# Side-chain swaps in a minibinder against Telluribacter TonB

Target, the energy transducer TonB from Telluribacter (possibly a single domain): MKRQLMLLLALAGLWTMAGTPAAYAQSEEKIYTEVDKSPEFPGGVRAMYEYLARNIQYPTMAARNKVQGKVMTTFVVGEDGTIRDITVKSGVNKEVDQEAVRVIKRMPKWVPGELQGQRVAVQYNLPINFQVE

Starting binder, 85 residues: SEKERKIAEELKEEAKKLFEEYKKKVPEAKDYQELFNKFRDDLIKLWEKALDKNPDIDSDFLAKVLFDLMMKKHSEFFEEVLKQQ

Folding the sequences together gives this model.
């Protein structure tokens, strides 16, 4: 009798802390960094560089001031191929970093990564090189 | 590989010549972004021809080479545009 009541009170406490479905859903997702099949832009790496070539516009002020460098981005490719949680790990400046983020946000859905035959969320790193001269 | 580096250098030289043709059009251009987009499209065609002529080459390697060159030429192009002001 005492053990049953203590267990029910403990379970009630856990449920009140995790009361929103959205919070519970987020806490259950695992994001992988090593998988059997990496996520892939639709059509492969060649298609990804074509997308970037067609859609990136060097910010005019950055070009004028000869601002250059590699924007190290990271994002999550979800189980459904959607991109989220775009972060600049190492940037160049505000304008260049914002352009890198903009084009990643506008990407089509990716082919999701796979682990043991299951589609999984995967963290992906994408360097984008902005060059002058 | 040495073969791939040589093919990449040949592609770069062709791309530089193509860019100089487009750069000459900057003073008379009505839409600078459209002019650069035409250069980009022609550059992609050059890259596709290089892949067709060299079926054993790593196409991802050439795609990265092309992208890096295009980014460099994009910045040079708009530097030239600013000179018109």
């Amino acid at each position: 009798m005492k053990r049953q009541l203590m267990l029910l009170l403990a379970l009630a406490g856990l449920w009140t802390m995790a009361g929103t479905p959205a919070a519970y859903a987020q806490s259950e997702e695992k994001i992988y960094t090593e998988v059997d099949k990496s996520p892939e832009f639709p059509g492969g790496v060649r298609a990804m560089y074509e997308y970037l070539a067609r859609n990136i516009q060097y910010p005019t002020m950055a070009a004028r001031n000869k601002v250059q460098g590699k924007v190290m981005t990271t994002f999550v490719v979800g189980e459904d191929g959607t991109i989220r949680d775009i972060t600049v790990k190492s940037g160049v400046n505000k304008e260049v970093d914002q352009e890198a983020v903009r084009v990643i946000k506008r990407m089509p859905k990716w082919v999701p990564g796979e682990l043991q035959g299951q589609r999984v969320a995967v963290q992906y790193n994408l360097p984008i090189n902005f060059q002058v001269e | 590989s040495e073969k791939e580096r040589k093919i990449a250098e040949e592609l770069k030289e062709e791309a530089k010549k193509l860019f100089e043709e487009y750069k000459k059009k900057v003073p008379e251009a009505k839409d600078y972004q459209e002019l650069f987009n035409k250069f980009r499209d022609d550059l992609i065609k050059l890259w596709e021809k290089a892949l067709d002529k060299n079926p054993d080459i790593d196409s991802d390697f050439l795609a990265k080479v092309l992208f890096d060159l295009m980014m460099k030429k994009h910045s040079e192009f708009f530097e030239e545009v600013l000179k018109q002001q």

The binder's second and third helices lay across a target helix running from Val45 to Asn55, the following loop around Tyr58, and a strand and tail from Ile128 to Glu133. All structures and outcomes here were computed, and none was confirmed by experiment. Each mutant was built on and compared with the baseline, the best design up to that point.

## His74→Phe

With His74→Phe in place, the binder was predicted to bind worse. His74, on the third helix, had rested against target Gln57 and Tyr58. The mutant could not be placed reliably, but this loop may need the hydrogen bonding that histidine offers and phenylalanine lacks. The swap was dropped.

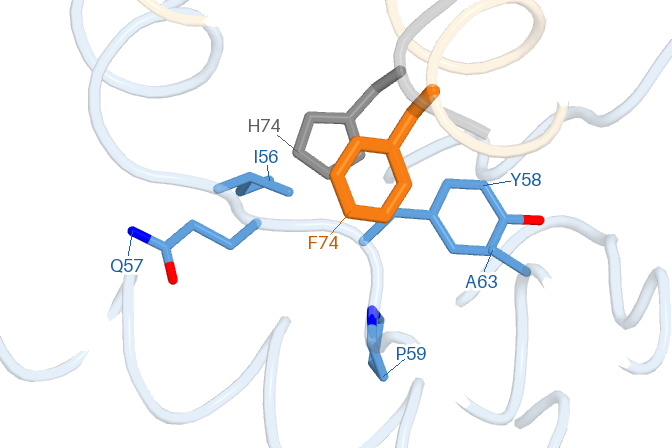
His74→Phe overlaid on the baseline pose near target Gln57 and Tyr58, with the old side chain gray, the new one orange and target residues blue. Only one of the repeated predictions is pictured each time, with dashes for its possible hydrogen bonds; a bond that most other predictions lack is treated as absent in the text.

## Arg40→Met/Met70→Glu

Arg40→Met/Met70→Glu diminished predicted binding and left the docking uncertain. Arg40, on the second helix, had hydrogen-bonded to the backbone of target Arg54, which a methionine side chain cannot do. Met70 had covered target Ala53, an awkward spot for a charge. Either swap could have been responsible, and neither was kept.

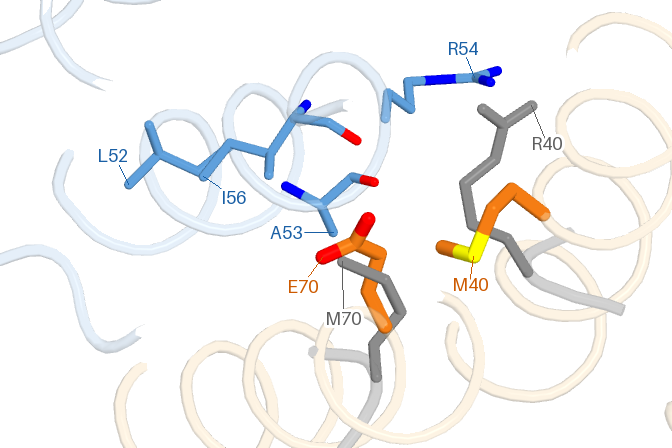
Arg40→Met/Met70→Glu beside target Ala53, Arg54 and Ile56.

## Met71→Phe

Giving the binder Met71→Phe resulted in a modelled loss of binding, with no dependable pose. Met71 had fitted among target Ile56, Tyr58 and Phe130. Both side chains are hydrophobic, so the likely problem was shape: a rigid ring cannot bend into a groove as methionine can. Methionine stayed.

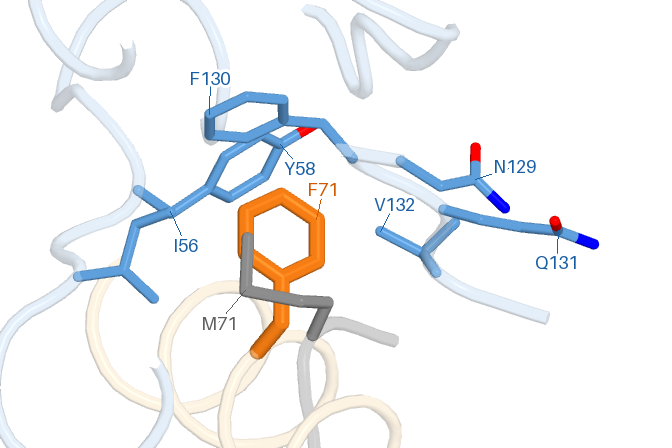
Met71→Phe among target Ile56, Tyr58 and Phe130.

## Asp60→Arg/Glu76→Gly

The verdict on Asp60→Arg/Glu76→Gly was a predicted loss, and the pair was discarded. Asp60 had touched target Val45, while Glu76 had no consistent partner. No trustworthy complex emerged. Arginine may have been repelled by nearby target Arg46, or glycine may have loosened the third helix.

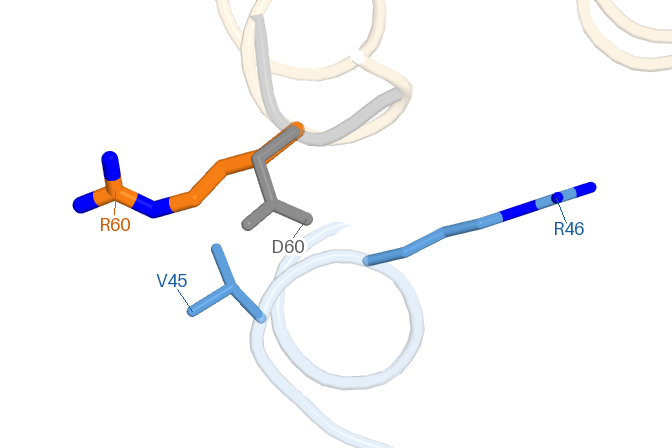
Asp60→Arg overlaid on the baseline pose by target Val45 and Arg46.

## Phe67→Tyr/His74→Asn/Glu76→Ile

Carrying Phe67→Tyr/His74→Asn/Glu76→Ile, the binder was expected to bind worse, and its position was unresolved. Phe67 had filled a hydrophobic patch of target Tyr49, Leu52, Ala53, Ile56 and Ile128. The mutant added a hydroxyl there, removed the His74 ring from the target loop and altered a position outside the interface. The effects could not be separated, and the baseline stood.

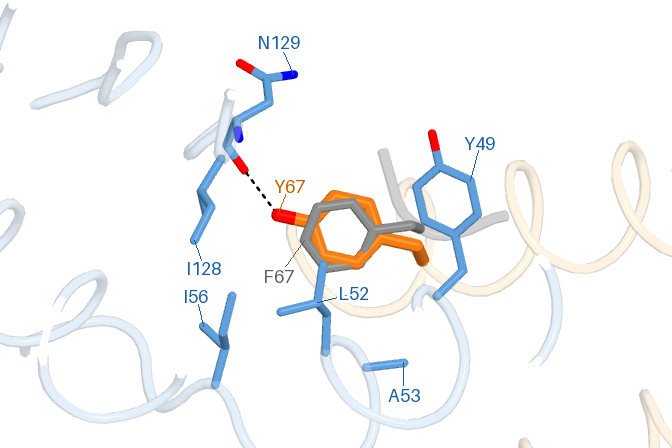
Phe67→Tyr in the patch around target Tyr49, Leu52, Ile56 and Ile128.

## Phe67→Leu/Ser75→Ala/Phe78→Asn

Phe67→Leu/Ser75→Ala/Phe78→Asn greatly enhanced predicted binding, and this mutant became the baseline. Leu67 kept target Tyr49, Leu52 and Ala53 but no longer reached Ile56 or Ile128. Ala75 stayed against target Tyr58 and Val132, giving up serine's hydrogen bond to the Gln131 backbone. Phe78 had only grazed target Ala63, whereas Asn78 hydrogen-bonded to the Tyr58 backbone and touched Thr60.

Elsewhere, binder Arg40 gained a bond to the target Ile56 backbone, Leu66 met target Ala53, and Met71 met target Asn129. Asparagine's amide plausibly suited the exposed loop backbone, though no single swap could be credited.

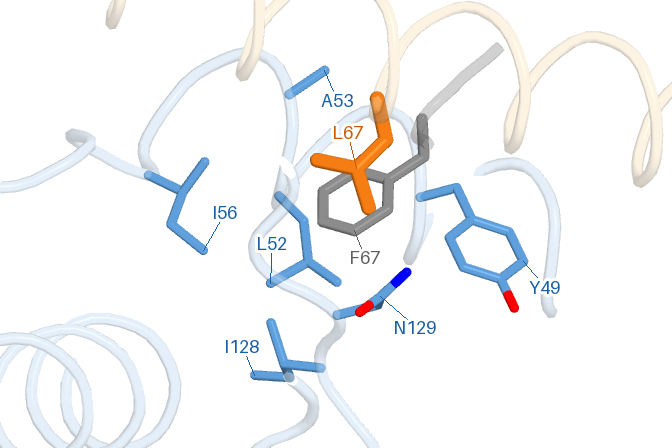
Phe67→Leu against target Tyr49, Leu52 and Ala53, with Ile56 and Ile128 nearby.

## Gln33→Lys/Arg40→Ile

Introducing Gln33→Lys/Arg40→Ile brought a large computed loss of binding, so both were dropped. Position 33 only brushed target Gln57 with either side chain. Ile40 still leaned on target Arg54 but lacked arginine's bonds to the Arg54 and Ile56 backbones, which seemed the likelier cause. Binder Asp60 and Ala63 also lost interactions with target Arg46. New contacts, including a salt bridge from binder Asp41 to target Arg54, did not compensate.

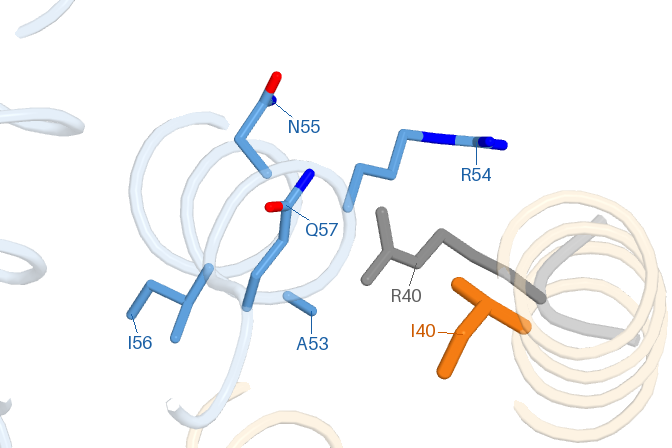
Arg40→Ile beside target Arg54 and Ile56.

## Lys72→Glu

For Lys72→Glu, the prediction was a heavy loss with no credible placement. Lys72, on the third helix, had lain along target Gln131, Val132 and Glu133. Reversing its charge probably set up repulsion with Glu133, and also shortened the chain available for packing. Lysine was retained.

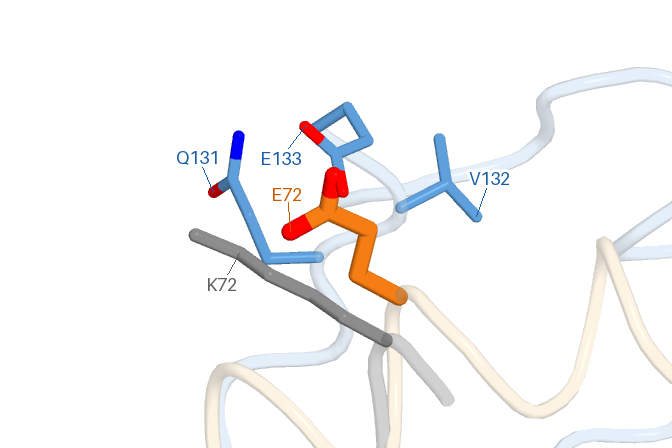
Lys72→Glu overlaid on the baseline pose along target Gln131, Val132 and Glu133.

## Trp47→Tyr

With Trp47→Tyr, the binder was predicted to bind far better, and the swap entered the baseline. Trp47, on the second helix, had pressed against target Arg46 and Glu50. Tyr47 gave up Arg46 but both contacted Glu50 and hydrogen-bonded to it, a good use of a hydroxyl facing a carboxylate. Binder Glu48 was no longer close to that like charge, and Arg40 gained a bond to the target Ala53 backbone. Better polar matching was the likely explanation.

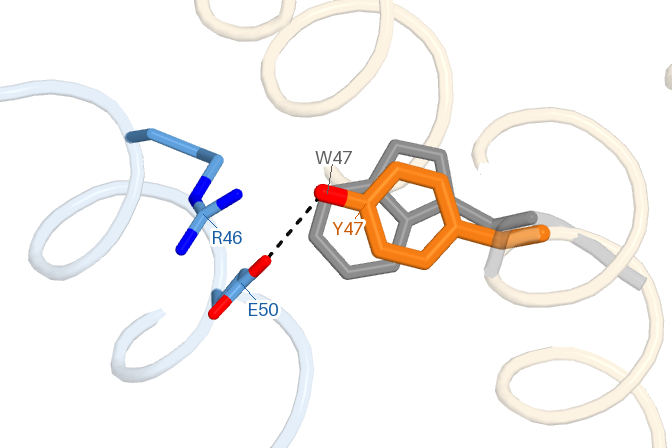
Trp47→Tyr next to target Arg46 and Glu50.

## Ile44→Phe/Leu67→Asp/Leu82→Tyr

Ile44→Phe/Leu67→Asp/Leu82→Tyr sharply diminished predicted binding, left no reliable pose and was rejected. Ile44 had touched target Arg54, and Leu82 had touched target Thr60 and Arg64. Both became bulkier, but the strongest suspect was Asp67, since burying a carboxylate against target Tyr49, Leu52 and Ala53 would be costly.

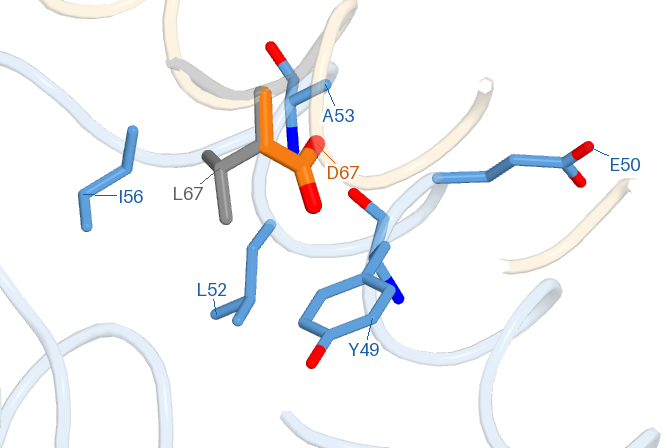
Leu67→Asp overlaid on the baseline pose by target Tyr49, Leu52 and Ala53.

## Leu66→Phe/Leu82→Ala

Taking on Leu66→Phe/Leu82→Ala led to a modelled loss of binding. Phe66 reached only target Ala53, as leucine had. Ala82, near the binder's end, kept target Arg64 but lost Thr60, as did binder Asn78. Arg40 also lost its bond to the target Ala53 backbone. Thinner coverage of Thr60 may have mattered, and both leucines stayed.

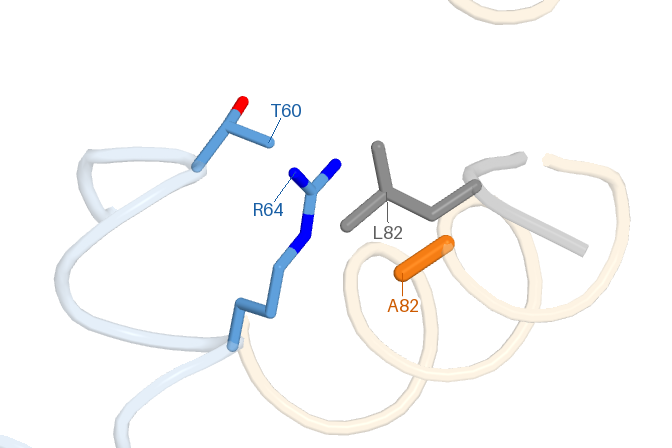
Leu82→Ala near target Thr60 and Arg64.

## His74→Asn/Glu79→Gly

The verdict on His74→Asn/Glu79→Gly was a large predicted loss, without a well-defined complex, and neither swap was kept. In the baseline, His74 lay against target Gln57 and Tyr58 and hydrogen-bonded to the Tyr58 backbone. Glu79 only skimmed target Ala63 and Lys66. Since both phenylalanine and asparagine at 74 had appeared in weaker mutants, ring shape and polarity may both count, although glycine could also have destabilized the helix.

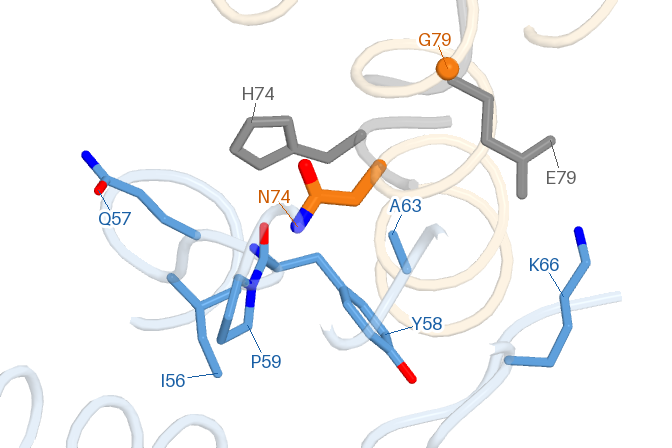
His74→Asn/Glu79→Gly overlaid on the baseline pose near target Gln57, Tyr58, Ala63 and Lys66.

## Gln33→Tyr/Ser59→Tyr/Leu67→Val

With Gln33→Tyr/Ser59→Tyr/Leu67→Val in place, the binder was expected to bind far worse. Tyr33 remained marginal at target Gln57, Tyr59 made fuller contact with target Arg46 than serine had, and Val67 kept leucine's partners. Only the contact between binder Asn78 and target Thr60 vanished, so the contacts did not explain so large a drop. Valine's shorter reach and poorer fit in helices may have contributed. The baseline was unchanged.

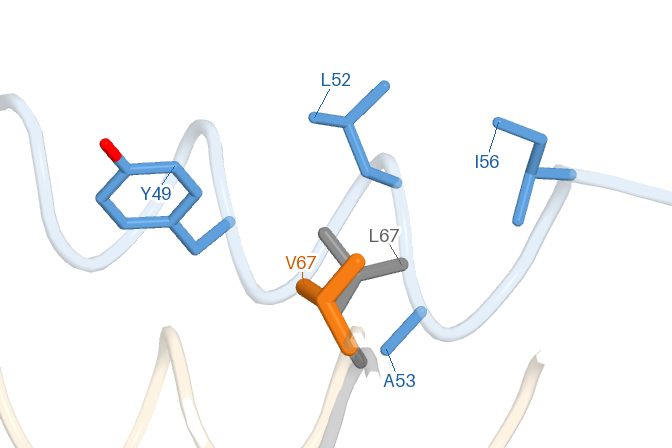
Leu67→Val facing target Tyr49, Leu52 and Ala53.

## Ile44→Phe/Glu79→Arg

Ile44→Phe/Glu79→Arg enhanced predicted binding, and both swaps were carried forward. Where isoleucine had touched only target Arg54, Phe44 spread across Glu50, Ala53 and Arg54. Arg79 turned a glancing contact into packing against target Ala63 and Arg64, plus a hydrogen bond to the Ala63 backbone. Binder Arg40 lost its bond to target Ala53. The broader ring and the longer donor could each have helped, and Phe44's presence here suggested that its companions had caused the earlier triple mutant's loss.

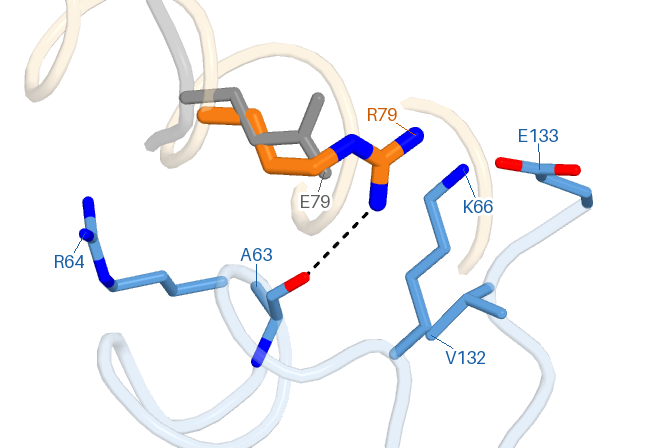
Glu79→Arg near target Ala63, Arg64 and Lys66.

## Lys64→Ser

Giving the binder Lys64→Ser produced essentially no change in computed binding. Serine touched target Tyr49 just as lysine had, suggesting that this third-helix position needed neither length nor charge. The baseline kept lysine.

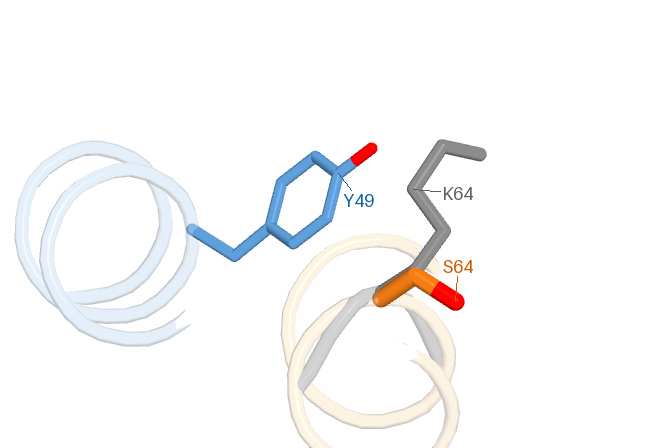
Lys64→Ser beside target Tyr49.

## Ser59→Lys

The predicted effect of Ser59→Lys was about neutral, and it was not adopted. Lysine reached target Arg46, which serine had hardly met, while binder Leu67 lost target Tyr49. Any benefit from the added contact may have been offset by that loss or by the neighbouring positive charges.

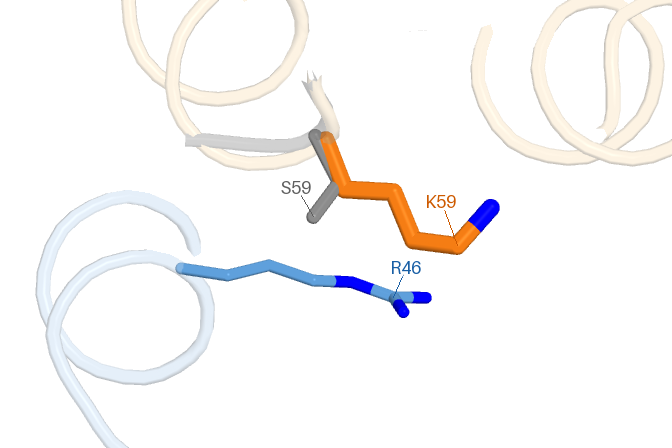
Ser59→Lys beside target Arg46.

## Phe44→Tyr/Asp60→Val/Lys64→Ile

With Phe44→Tyr/Asp60→Val/Lys64→Ile, the binder was predicted to bind about the same, so the baseline stood. Tyr44 gained a hydrogen bond to target Glu50 but lost Ala53. Val60 traded aspartate's bond to the target Arg46 backbone for contact with Tyr49, which Ile64 also touched and binder Ala63 no longer did. Arg40 regained its bond to the target Ile56 backbone. These exchanges apparently balanced out.

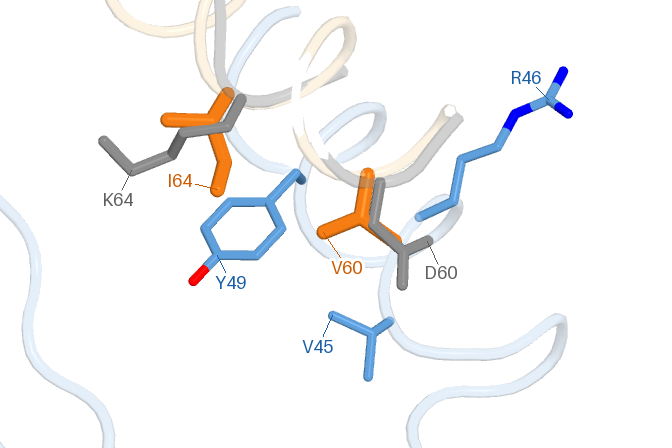
Asp60→Val/Lys64→Ile near target Val45, Arg46 and Tyr49.

## Leu67→Tyr

Leu67→Tyr left predicted binding largely unaffected and was not kept. Tyrosine retained leucine's partners, added target Ile56 and hydrogen-bonded to the Asn129 backbone. There were small gains elsewhere, but binder Met71 lost target Ile56, Ala63 lost target Tyr49, and Arg79 lost its backbone bond. The patch evidently had room for a ring, so tyrosine alone probably did not explain the earlier loss with Phe67→Tyr/His74→Asn/Glu76→Ile.

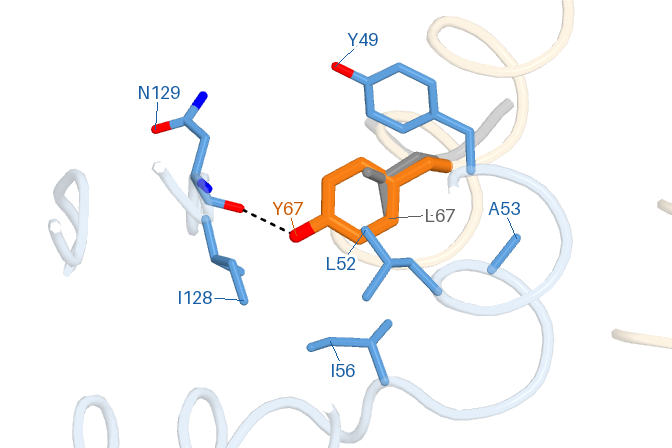
Leu67→Tyr among target Tyr49, Leu52, Ala53, Ile56 and Asn129.

## The resulting design and the target's preferences

The best design carried Ile44→Phe/Trp47→Tyr/Phe67→Leu/Ser75→Ala/Phe78→Asn/Glu79→Arg. Its interface was modelled with confidence, and it was predicted to bind far better than the start.

Final sequence: SEKERKIAEELKEEAKKLFEEYKKKVPEAKDYQELFNKFRDDLFKLYEKALDKNPDIDSDFLAKVLLDLMMKKHAEFNREVLKQQ

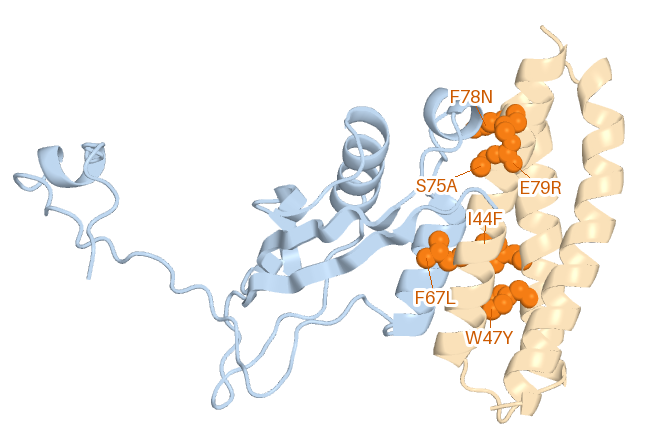
The whole final complex, with the target pale blue, the binder pale orange and side chains that differ from the start as orange spheres.

The predictions favored a hydrophobic centre bordered by hydrogen bonds. At the centre, binder position 67 suited leucine or tyrosine against target Tyr49, Leu52 and Ala53, while position 71 preferred flexible methionine beside target Ile56 and Phe130. Around it, single swaps supported tyrosine at 47 for target Glu50, lysine at 72 near target Glu133, and histidine at 74 against the target's Tyr58 loop.

Combined swaps gave less direct support for Arg40, Asn78 and Arg79 as donors to the target backbone, an aromatic ring at 44, small Ala75, and Leu82 over target Thr60. Binder positions 59 and 64 tolerated some variation.

The predictions argued against phenylalanine at 71 or 74 and glutamate at 72. More tentatively, they disfavored acids at 67 or 70, valine at 67, arginine at 60, a nonpolar residue at 40 and glycine within the third helix. Added contacts were not enough by themselves, since several mutants that gained one gave up another and were predicted to bind no better.